Client: The target is a bacterial DUF1207 domain-containing protein.

Target sequence: MEANPAADEIGPLFTLFLLTETEYRPSLFFGSSSDRIGSPAGKQSYFATLSKYMLPLRSSFYASLNYSEWDESFNIPFGAEFNFGKGISVRSMYDGQRSHLLFNFYGETYGASLMYIWLEKIGISISFGIF

Starting nanobody: QVQLVESGGGLVQAGGSLRLSCAASGSDGLILMMGWYRQAPGKQREVVATSFFFGATKYADSVKGRFTISRDNDKNTVDLQMNNLKPEDTADYYCRASIIEGPGRVGDYWGQGTQVTVSS

Co-folded model of the target and the binder:
């Protein structure tokens, strides 16, 4: 039996842009996706998200108002990613219930991530690109 | 893990043309936007052109009429056709993508860059 949480088989991922990102303002869009990690199959989230990349800081930020079908309530996911150069970045995020950290390392032909999920479980992802 | 790979840079004479391409791999999330940025030596990185999921595009004033961004959602690629190139267009060109990765969550990714040099 495989680990197949029906998240990839679930309802559509869609987006409606209300405002596109510019140098001076964030984007604003509505969207829907499968609910957060751990949710039962078939549960959706519906969200309005502000997102902006800050070029001088080499950082991105987002914050959302999200309705979770799993919780049957609203929550506020948010997060940031900081790019330190030389293929190193750190992502910190709150998914509306729990927080996560990702430490990312990139080269031209490889990528690796050390993941600290729910601030209690450690995962590793390794990928290779062929050019 | 998402990776962006740029190609198509090089050396070209003023008035010439180049086509840059960027391919995103490693994600099945919805790509909200893909775009091209550039950074000349000693200057801050600046936006050149962006393409949004539903087809809207935006260009820097300095490249309007000369550059065309196009996106293939089936291949997750974005191309930048650069015509009538000027020495002022010399820079490292970087691909950026913003991707929905979960409830309210957006990831931003950058490529490693490709050099464009325009000689007089």
């Amino acid at each position: 039996m495989e680990a197949n949480p029906a998240a990839d088989e679930i309802g559509p991922l869609f987006t409606l842009f209300l405002l596109t990102e510019t140098e001076y303002r964030p984007s604003l869009f509505f969207g829907s996706s499968s609910d957060r990690i751990g949710s039962p199959a078939g549960k959706q989230s519906y969200f309005a998200t502000l997102s902006k990349y800050m070029l001088p800081l080499r950082s991105s930020f987002y914050a959302s108002l999200n309705y979770s079908e799993w919780d049957e309530s609203f929550n506020i996911p948010f997060g940031a990613e900081f790019n330190f150069g030389k293929g190193i970045s750190v992502r910190s995020m709150y998914d509306g219930q729990r927080s996560h950290l990702l430490f990312n390392f990139y080269g031209e032909t490889y990528g690796a991530s050390l993941m600290y999920i729910w601030l209690e479980k450690i995962g590793i992802s390794i990928s290779f690109g062929i050019f | 893990q998402v990776q962006l790979v740029e190609s198509g840079g090089g050396l070209v004479q003023a008035g010439g043309s180049l086509r840059l391409s960027c391919a995103a791999s490693g994600s099945d999330g919805l790509i909200l936007m893909m775009g091209w940025y550039r950074q000349a030596p000693g200057k801050q990185r600046e936006v050149v052109a962006t393409s949004f999921f539903f087809g809207a595009t935006k260009y820097a004033d300095s490249v309007k009429g000369r550059f065309t961004i196009s996106r293939d959602n089936d291949k997750n690629t974005v191309d930048l056709q650069m015509n009538n190139l000027k020495p002022e267009d010399t820079a490292d060109y970087y691909c950026r993508a913003s991707i929905i990765e979960g409830p309210g969550r957006v990831g931003d990714y950058w490529g490693q860059g490709t050099q464009v040099t325009v000689s007089s």

Consultant: All structures and binding changes here are computed predictions, with no measurements behind them.

Client: Numbering each chain sequentially, what does I100R/P103N/Y109K do to the nanobody? In CDR3, Ile100 rests on target Phe29, Pro103 touches target Asp35, Arg36 and Ser45, and Tyr109 hydrogen-bonds to target Arg91.

Consultant: Computed binding goes down sharply, with no reliable pose. Burying arginine and bringing lysine near target Arg91 could both be costly. The starting design remains the baseline.

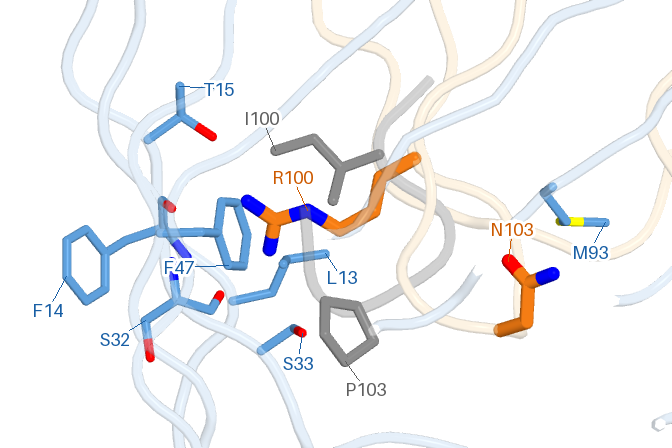
I100R/P103N overlaid on the earlier pose near target Thr15, Ser33 and Phe47, with old side chains gray, new ones orange and target residues blue. The close-ups each come from a single predicted structure, whose polar contacts are dashed; the text follows the consensus of the predictions, so the two can differ.

Client: And R96F/I100V? Arg96, also in CDR3, forms a salt bridge with target Glu21 and leans on target Tyr53, while Ile100 meets target Phe29.

Consultant: This variant's computed binding goes far down, and its placement is uncertain. Phenylalanine cannot form the salt bridge, and valine probably fills less space.

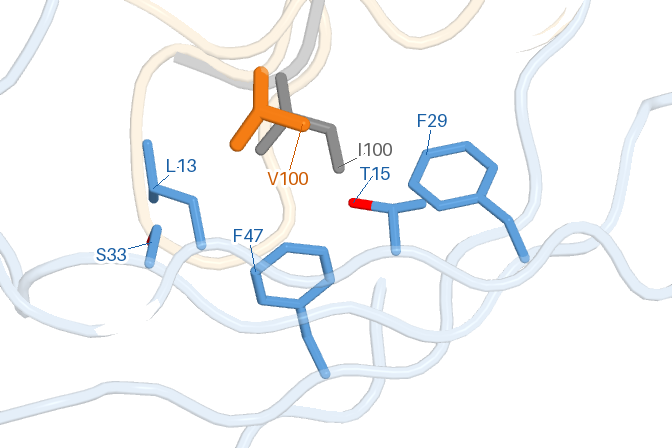
I100V near target Leu13, Thr15 and Phe29.

Client: What about L30F/R96N/G104F? Leu30 in CDR1 touches target Leu13, Arg96 has its salt bridge, and Gly104 in CDR3 grazes target Phe47, Thr49, Tyr62 and Ser64.

Consultant: Down goes computed binding, steeply, without a trustworthy pose. The missing charge or a ring crowding glycine's place could be responsible.

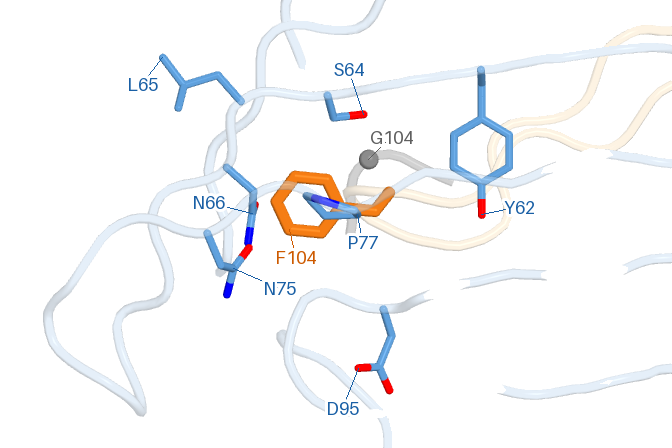
G104F overlaid on the earlier pose near target Tyr62, Ser64 and Asn66.

Client: R96M/G104A/V106L changes those two CDR3 positions along with Val106, which lies against target Phe29.

Consultant: Computed binding again goes down heavily, and no placement is convincing. Methionine offers target Glu21 no charge, and the other swaps add bulk where room may be limited.

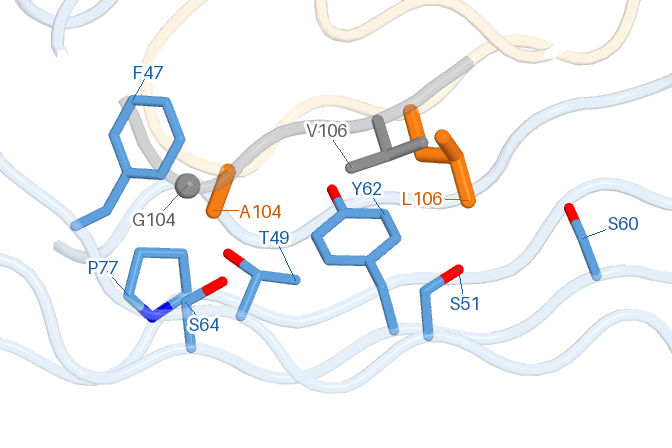
G104A/V106L near target Phe47, Thr49 and Tyr62.

Client: How does L30F/D108L fare? Leu30 contacts target Leu13, and Asp108 in CDR3 sits against target Tyr53 and Ser60.

Consultant: It sends computed binding a long way down, leaving the pose unresolved. Leucine may be a poor neighbor for those target hydroxyls, though either swap could contribute.

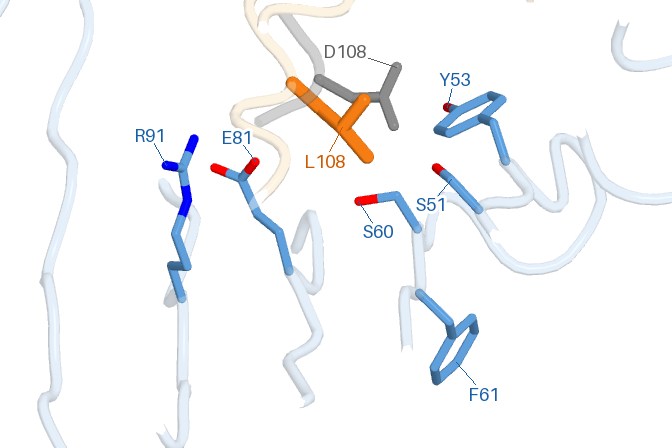
D108L near target Tyr53, Ser60 and Glu81.

Client: Take F52L/G102A/R105S. Phe52 in CDR2 touches target Phe17 and Thr20. In CDR3, Gly102 brushes target Ser33 and Phe47, and Arg105 lies along target Tyr62 and Met93.

Consultant: Computed binding goes down. Leu52 keeps only target Thr20, Ser105 only target Tyr62, and Ala102 skims target Ser33. Framework Trp110 also leaves target Leu55, so thinner packing is a plausible cause.

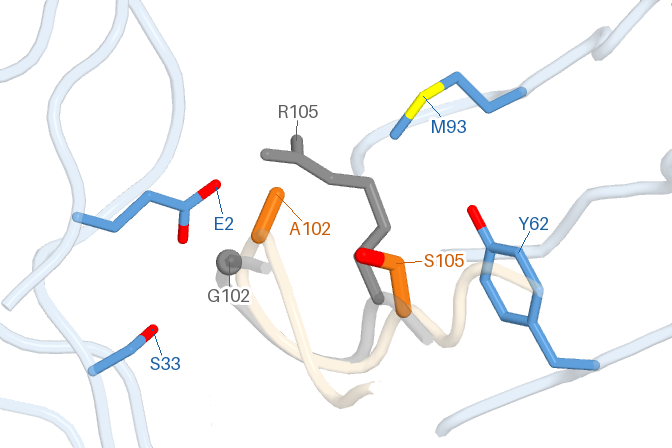
R105S/G102A near target Ser33, Tyr62 and Met93.

Client: And G29P/F52M? Gly29 in CDR1 has no lasting contact, while Phe52 reaches target Phe17 and Thr20.

Consultant: For this pair, computed binding goes down. Pro29 finds no steady partner, Met52 misses target Phe17, and Trp110 loses target Leu55, although Gly104 gains a backbone hydrogen bond to target Thr49. Losing ring-to-ring packing may matter in both Phe52 variants.

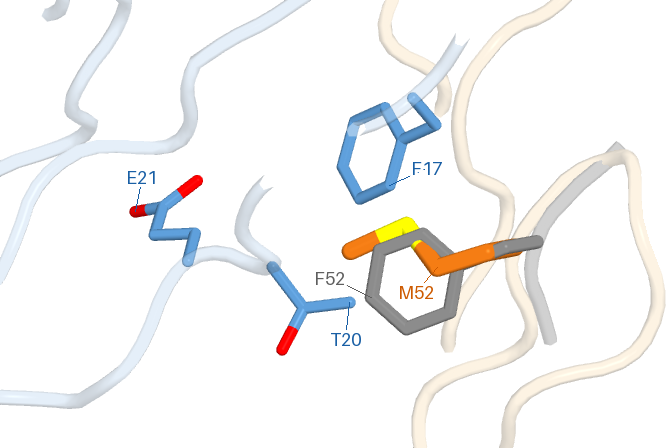
F52M near target Phe17, Thr20 and Glu21.

Client: What of L30F/P103I/D108N? The old residues touch, respectively, target Leu13, the target's Asp35/Arg36/Ser45 patch, and target Tyr53 and Ser60.

Consultant: Computed binding goes up, making this the baseline. Phe30 and Phe53 now meet target Phe17, which Phe52 releases. Ile103 has the backbone NH that proline lacks and gains a backbone hydrogen bond to target Ser33. Asn108 hydrogen-bonds to target Ser60, and Gly104's backbone to target Thr49. These bonds probably help, but no swap can be credited alone. L30F is evidently tolerable, casting suspicion on D108L earlier.

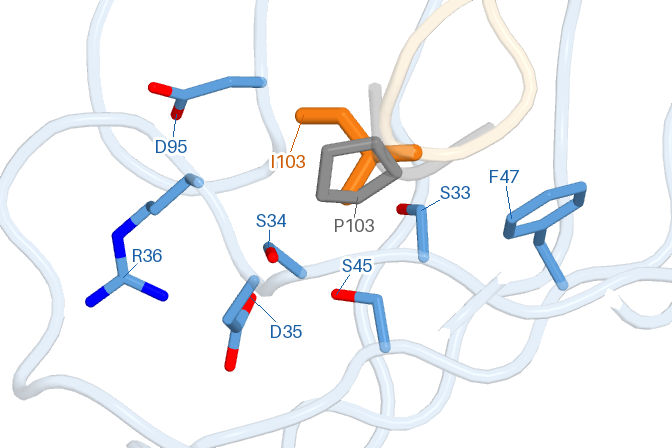
P103I near target Ser33, Asp35 and Arg36.

Client: Consider M33Q/G102S. Met33 in CDR1 has no steady partner, and Gly102 only skims target Ser33.

Consultant: The variant takes computed binding up and becomes the baseline. Ser102 contacts target Glu9, Gln33 grazes target Glu21, and binder Lys58 is no longer close to target Arg25. Polar groups near acids and less repulsion could both contribute.

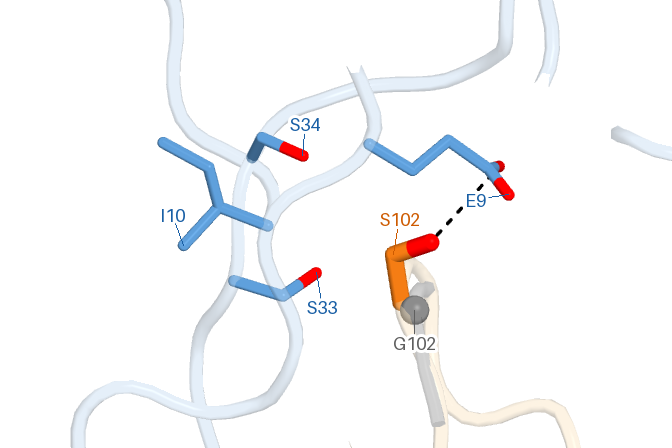
G102S near target Glu9, Ile10 and Ser33.

Client: How about R96L/G104N? Arg96 still pairs with target Glu21, and Gly104's backbone bonds to target Thr49.

Consultant: Computed binding goes down drastically, with no dependable pose. The salt bridge cannot survive, and asparagine may disturb a loop shape that needs glycine.

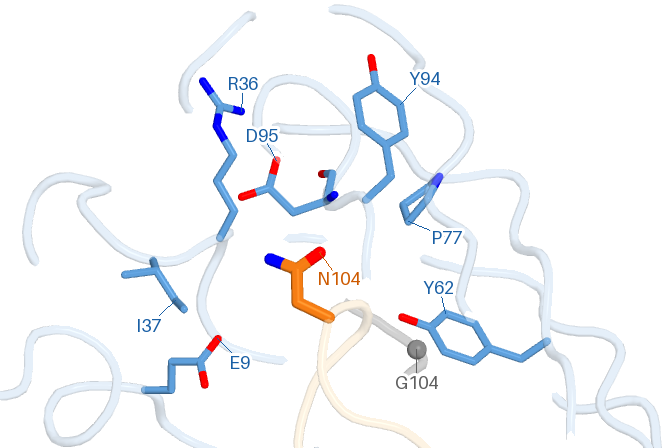
G104N overlaid on the earlier pose near target Arg36, Tyr62 and Asp95.

Client: And L32P/R96Y/E101Q? Leu32 in CDR1 nestles against target Phe17 and Phe29. Arg96 and Glu101 in CDR3 form salt bridges with target Glu21 and Arg91, respectively.

Consultant: Here computed binding goes far down, and the complex cannot be placed with confidence. Both charge pairs are removed, and proline may distort CDR1.

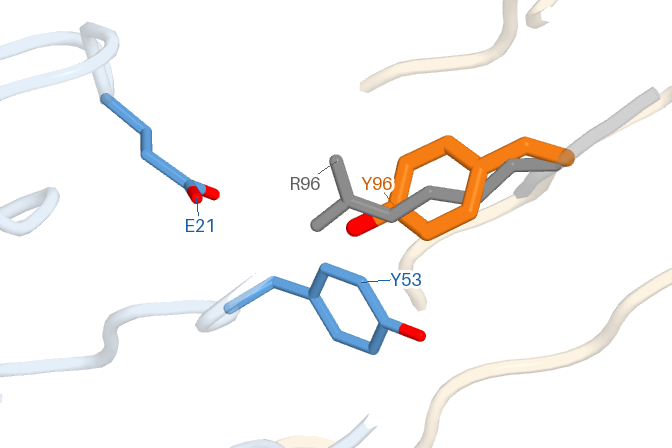
R96Y overlaid on the earlier pose near target Glu21 and Tyr53.

Client: What happens with F53I/Y109D? Phe53 in CDR2 rests on target Phe17, and Tyr109 hydrogen-bonds to target Arg91.

Consultant: Computed binding goes down. Ile53 still touches target Phe17, but Asp109 has no steady partner, despite its charge complementing arginine. Phe30 and Ile100 lose target Pro12, and Arg105 loses a salt bridge to target Glu9. That apparently outweighs a new hydrogen bond from Asn108 to target Glu81.

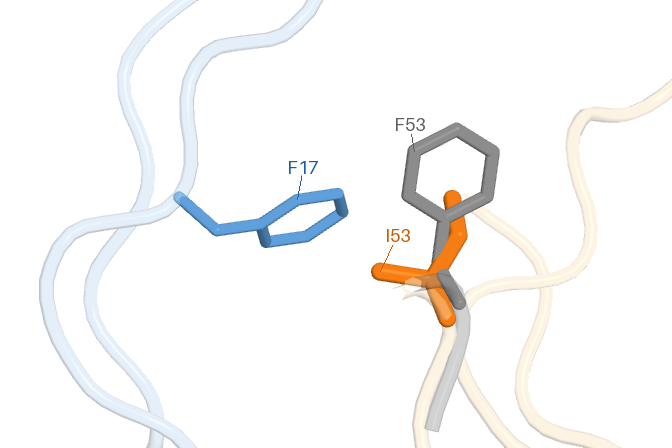
F53I beside target Phe17.

Client: R96L/Y109P replaces the residues bonded to target Glu21 and Arg91. What is predicted?

Consultant: It brings computed binding down, and the pose shifts. Leu96 keeps target Tyr53 without the salt bridge, Pro109 just brushes target Glu81, and packing on target Pro12 and Phe17 thins. The lost polar bonds are likely factors. Since this variant accommodates Leu96, G104N may explain the larger drop with R96L/G104N.

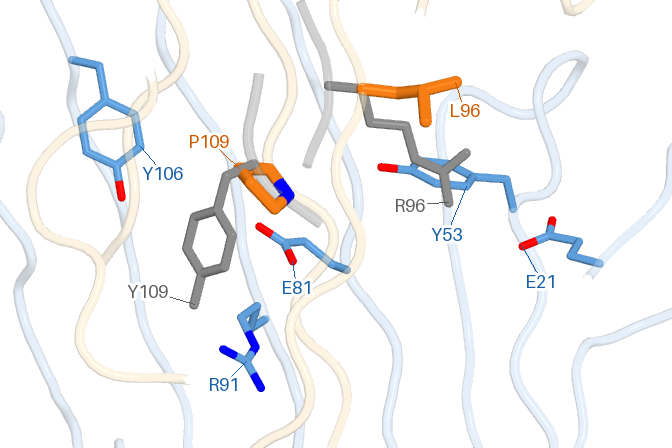
R96L/Y109P near target Glu21, Tyr53, Glu81 and Arg91.

Client: And G29L/E101W? Gly29 now lightly touches target Pro12, and Glu101 pairs with target Arg91.

Consultant: Up goes computed binding, and this becomes the baseline. Leu29 has no steady contact, but Trp101 spreads over target Asp8, Glu9 and Ile10. Ser102 forms a backbone-to-backbone hydrogen bond with target Ile10, and Arg105 switches its salt bridge from target Glu9 to Asp8. Holding this target loop seems to repay the lost Arg91 pairing, though the swaps are not separated.

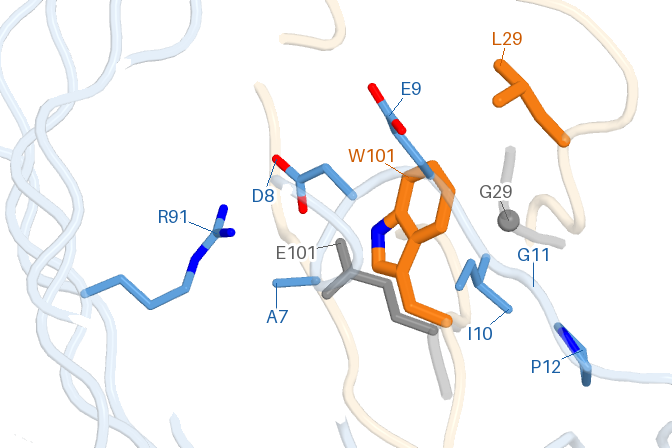
E101W/G29L near target Asp8, Glu9, Ile10, Pro12 and Arg91.

Client: What about I103E/N108W? Ile103 bonds to target Ser33 through its backbone and touches target Asp35, Arg36, Pro77 and Asp95. Asn108 lies against target Tyr53 and hydrogen-bonds to target Ser60.

Consultant: Computed binding goes down severely, and no credible pose emerges. The two target aspartates may repel glutamate, while tryptophan, like leucine, may fit poorly at 108.

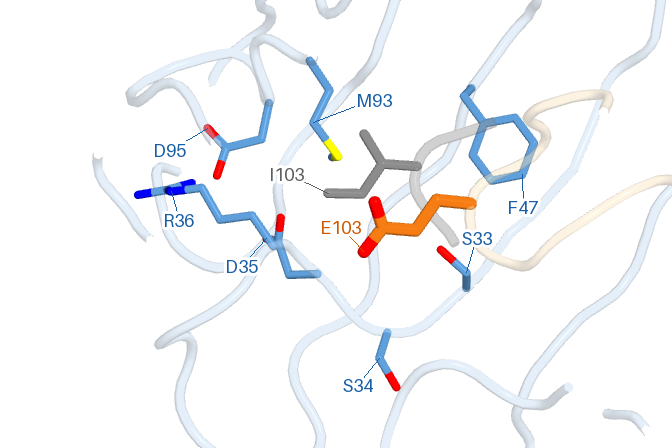
I103E near target Asp35, Arg36 and Asp95.

Client: And W101R/G104F? Trp101 covers target Asp8 through Ile10, and Gly104's backbone holds target Thr49.

Consultant: The pair drives computed binding far down, in a shifted pose. Arg101 pairs with target Glu2, and Phe104 settles on target Arg91, Met93 and Leu102. Ser102's bond to target Ile10 disappears, as does packing on target Pro12. The new contacts apparently cannot replace that hold on the loop.

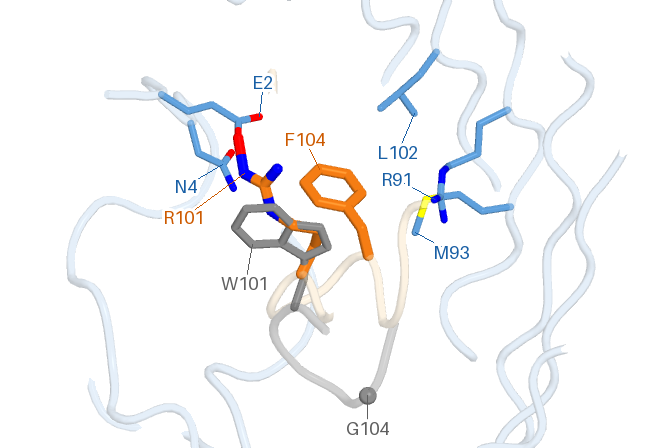
G104F/W101R near target Glu2, Arg91, Met93 and Leu102, with the old binder overlaid on the new pose.

Client: Which design comes out best?

Consultant: The one carrying L30F/P103I/D108N, M33Q/G102S and G29L/E101W. Its computed binding is far above the start's, with a confidently modelled interface.

Final sequence: QVQLVESGGGLVQAGGSLRLSCAASGSDLFILQMGWYRQAPGKQREVVATSFFFGATKYADSVKGRFTISRDNDKNTVDLQMNNLKPEDTADYYCRASIIWSIGRVGNYWGQGTQVTVSS

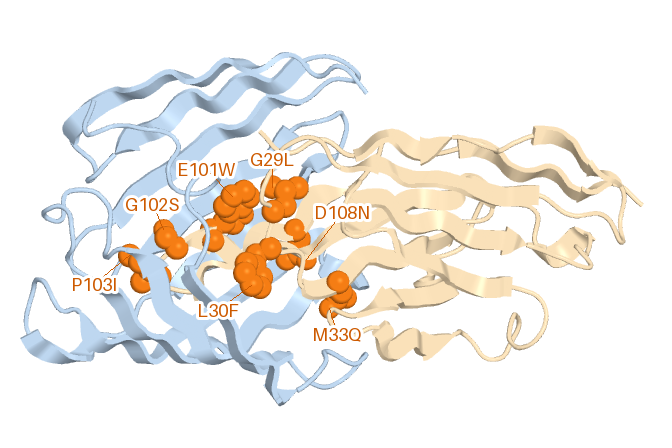
The whole final complex, with the target pale blue, the binder pale orange and changed side chains as orange spheres.

Client: What does this target want from a binder?

Consultant: The predictions favor a CDR3 that rests on the target's strands while holding its Asp8–Pro12 loop. On the loop side, that means a broad ring at 101, a small polar residue at 102 and arginine at 105. Along the strands, they favor arginine at 96 for target Glu21, hydrophobic residues at 100, 103 and 106, glycine at 104 and a compact hydrogen-bonding residue at 108. Tyr109 stays, now bonding to target Asp8.

Around CDR3, Phe30 covers target Pro12 and Thr15, while Leu32, Phe53 and Phe54 gather on target Phe17. Framework Tyr37, Arg45 and Trp110 meet target Leu55.

The predictions argue against removing Arg96's charge, enlarging Gly104, replacing Phe52 or Tyr109, or putting an acid at 103 or a bulky hydrophobic group at 108. Every variant combines swaps, so each single-position preference remains an inference.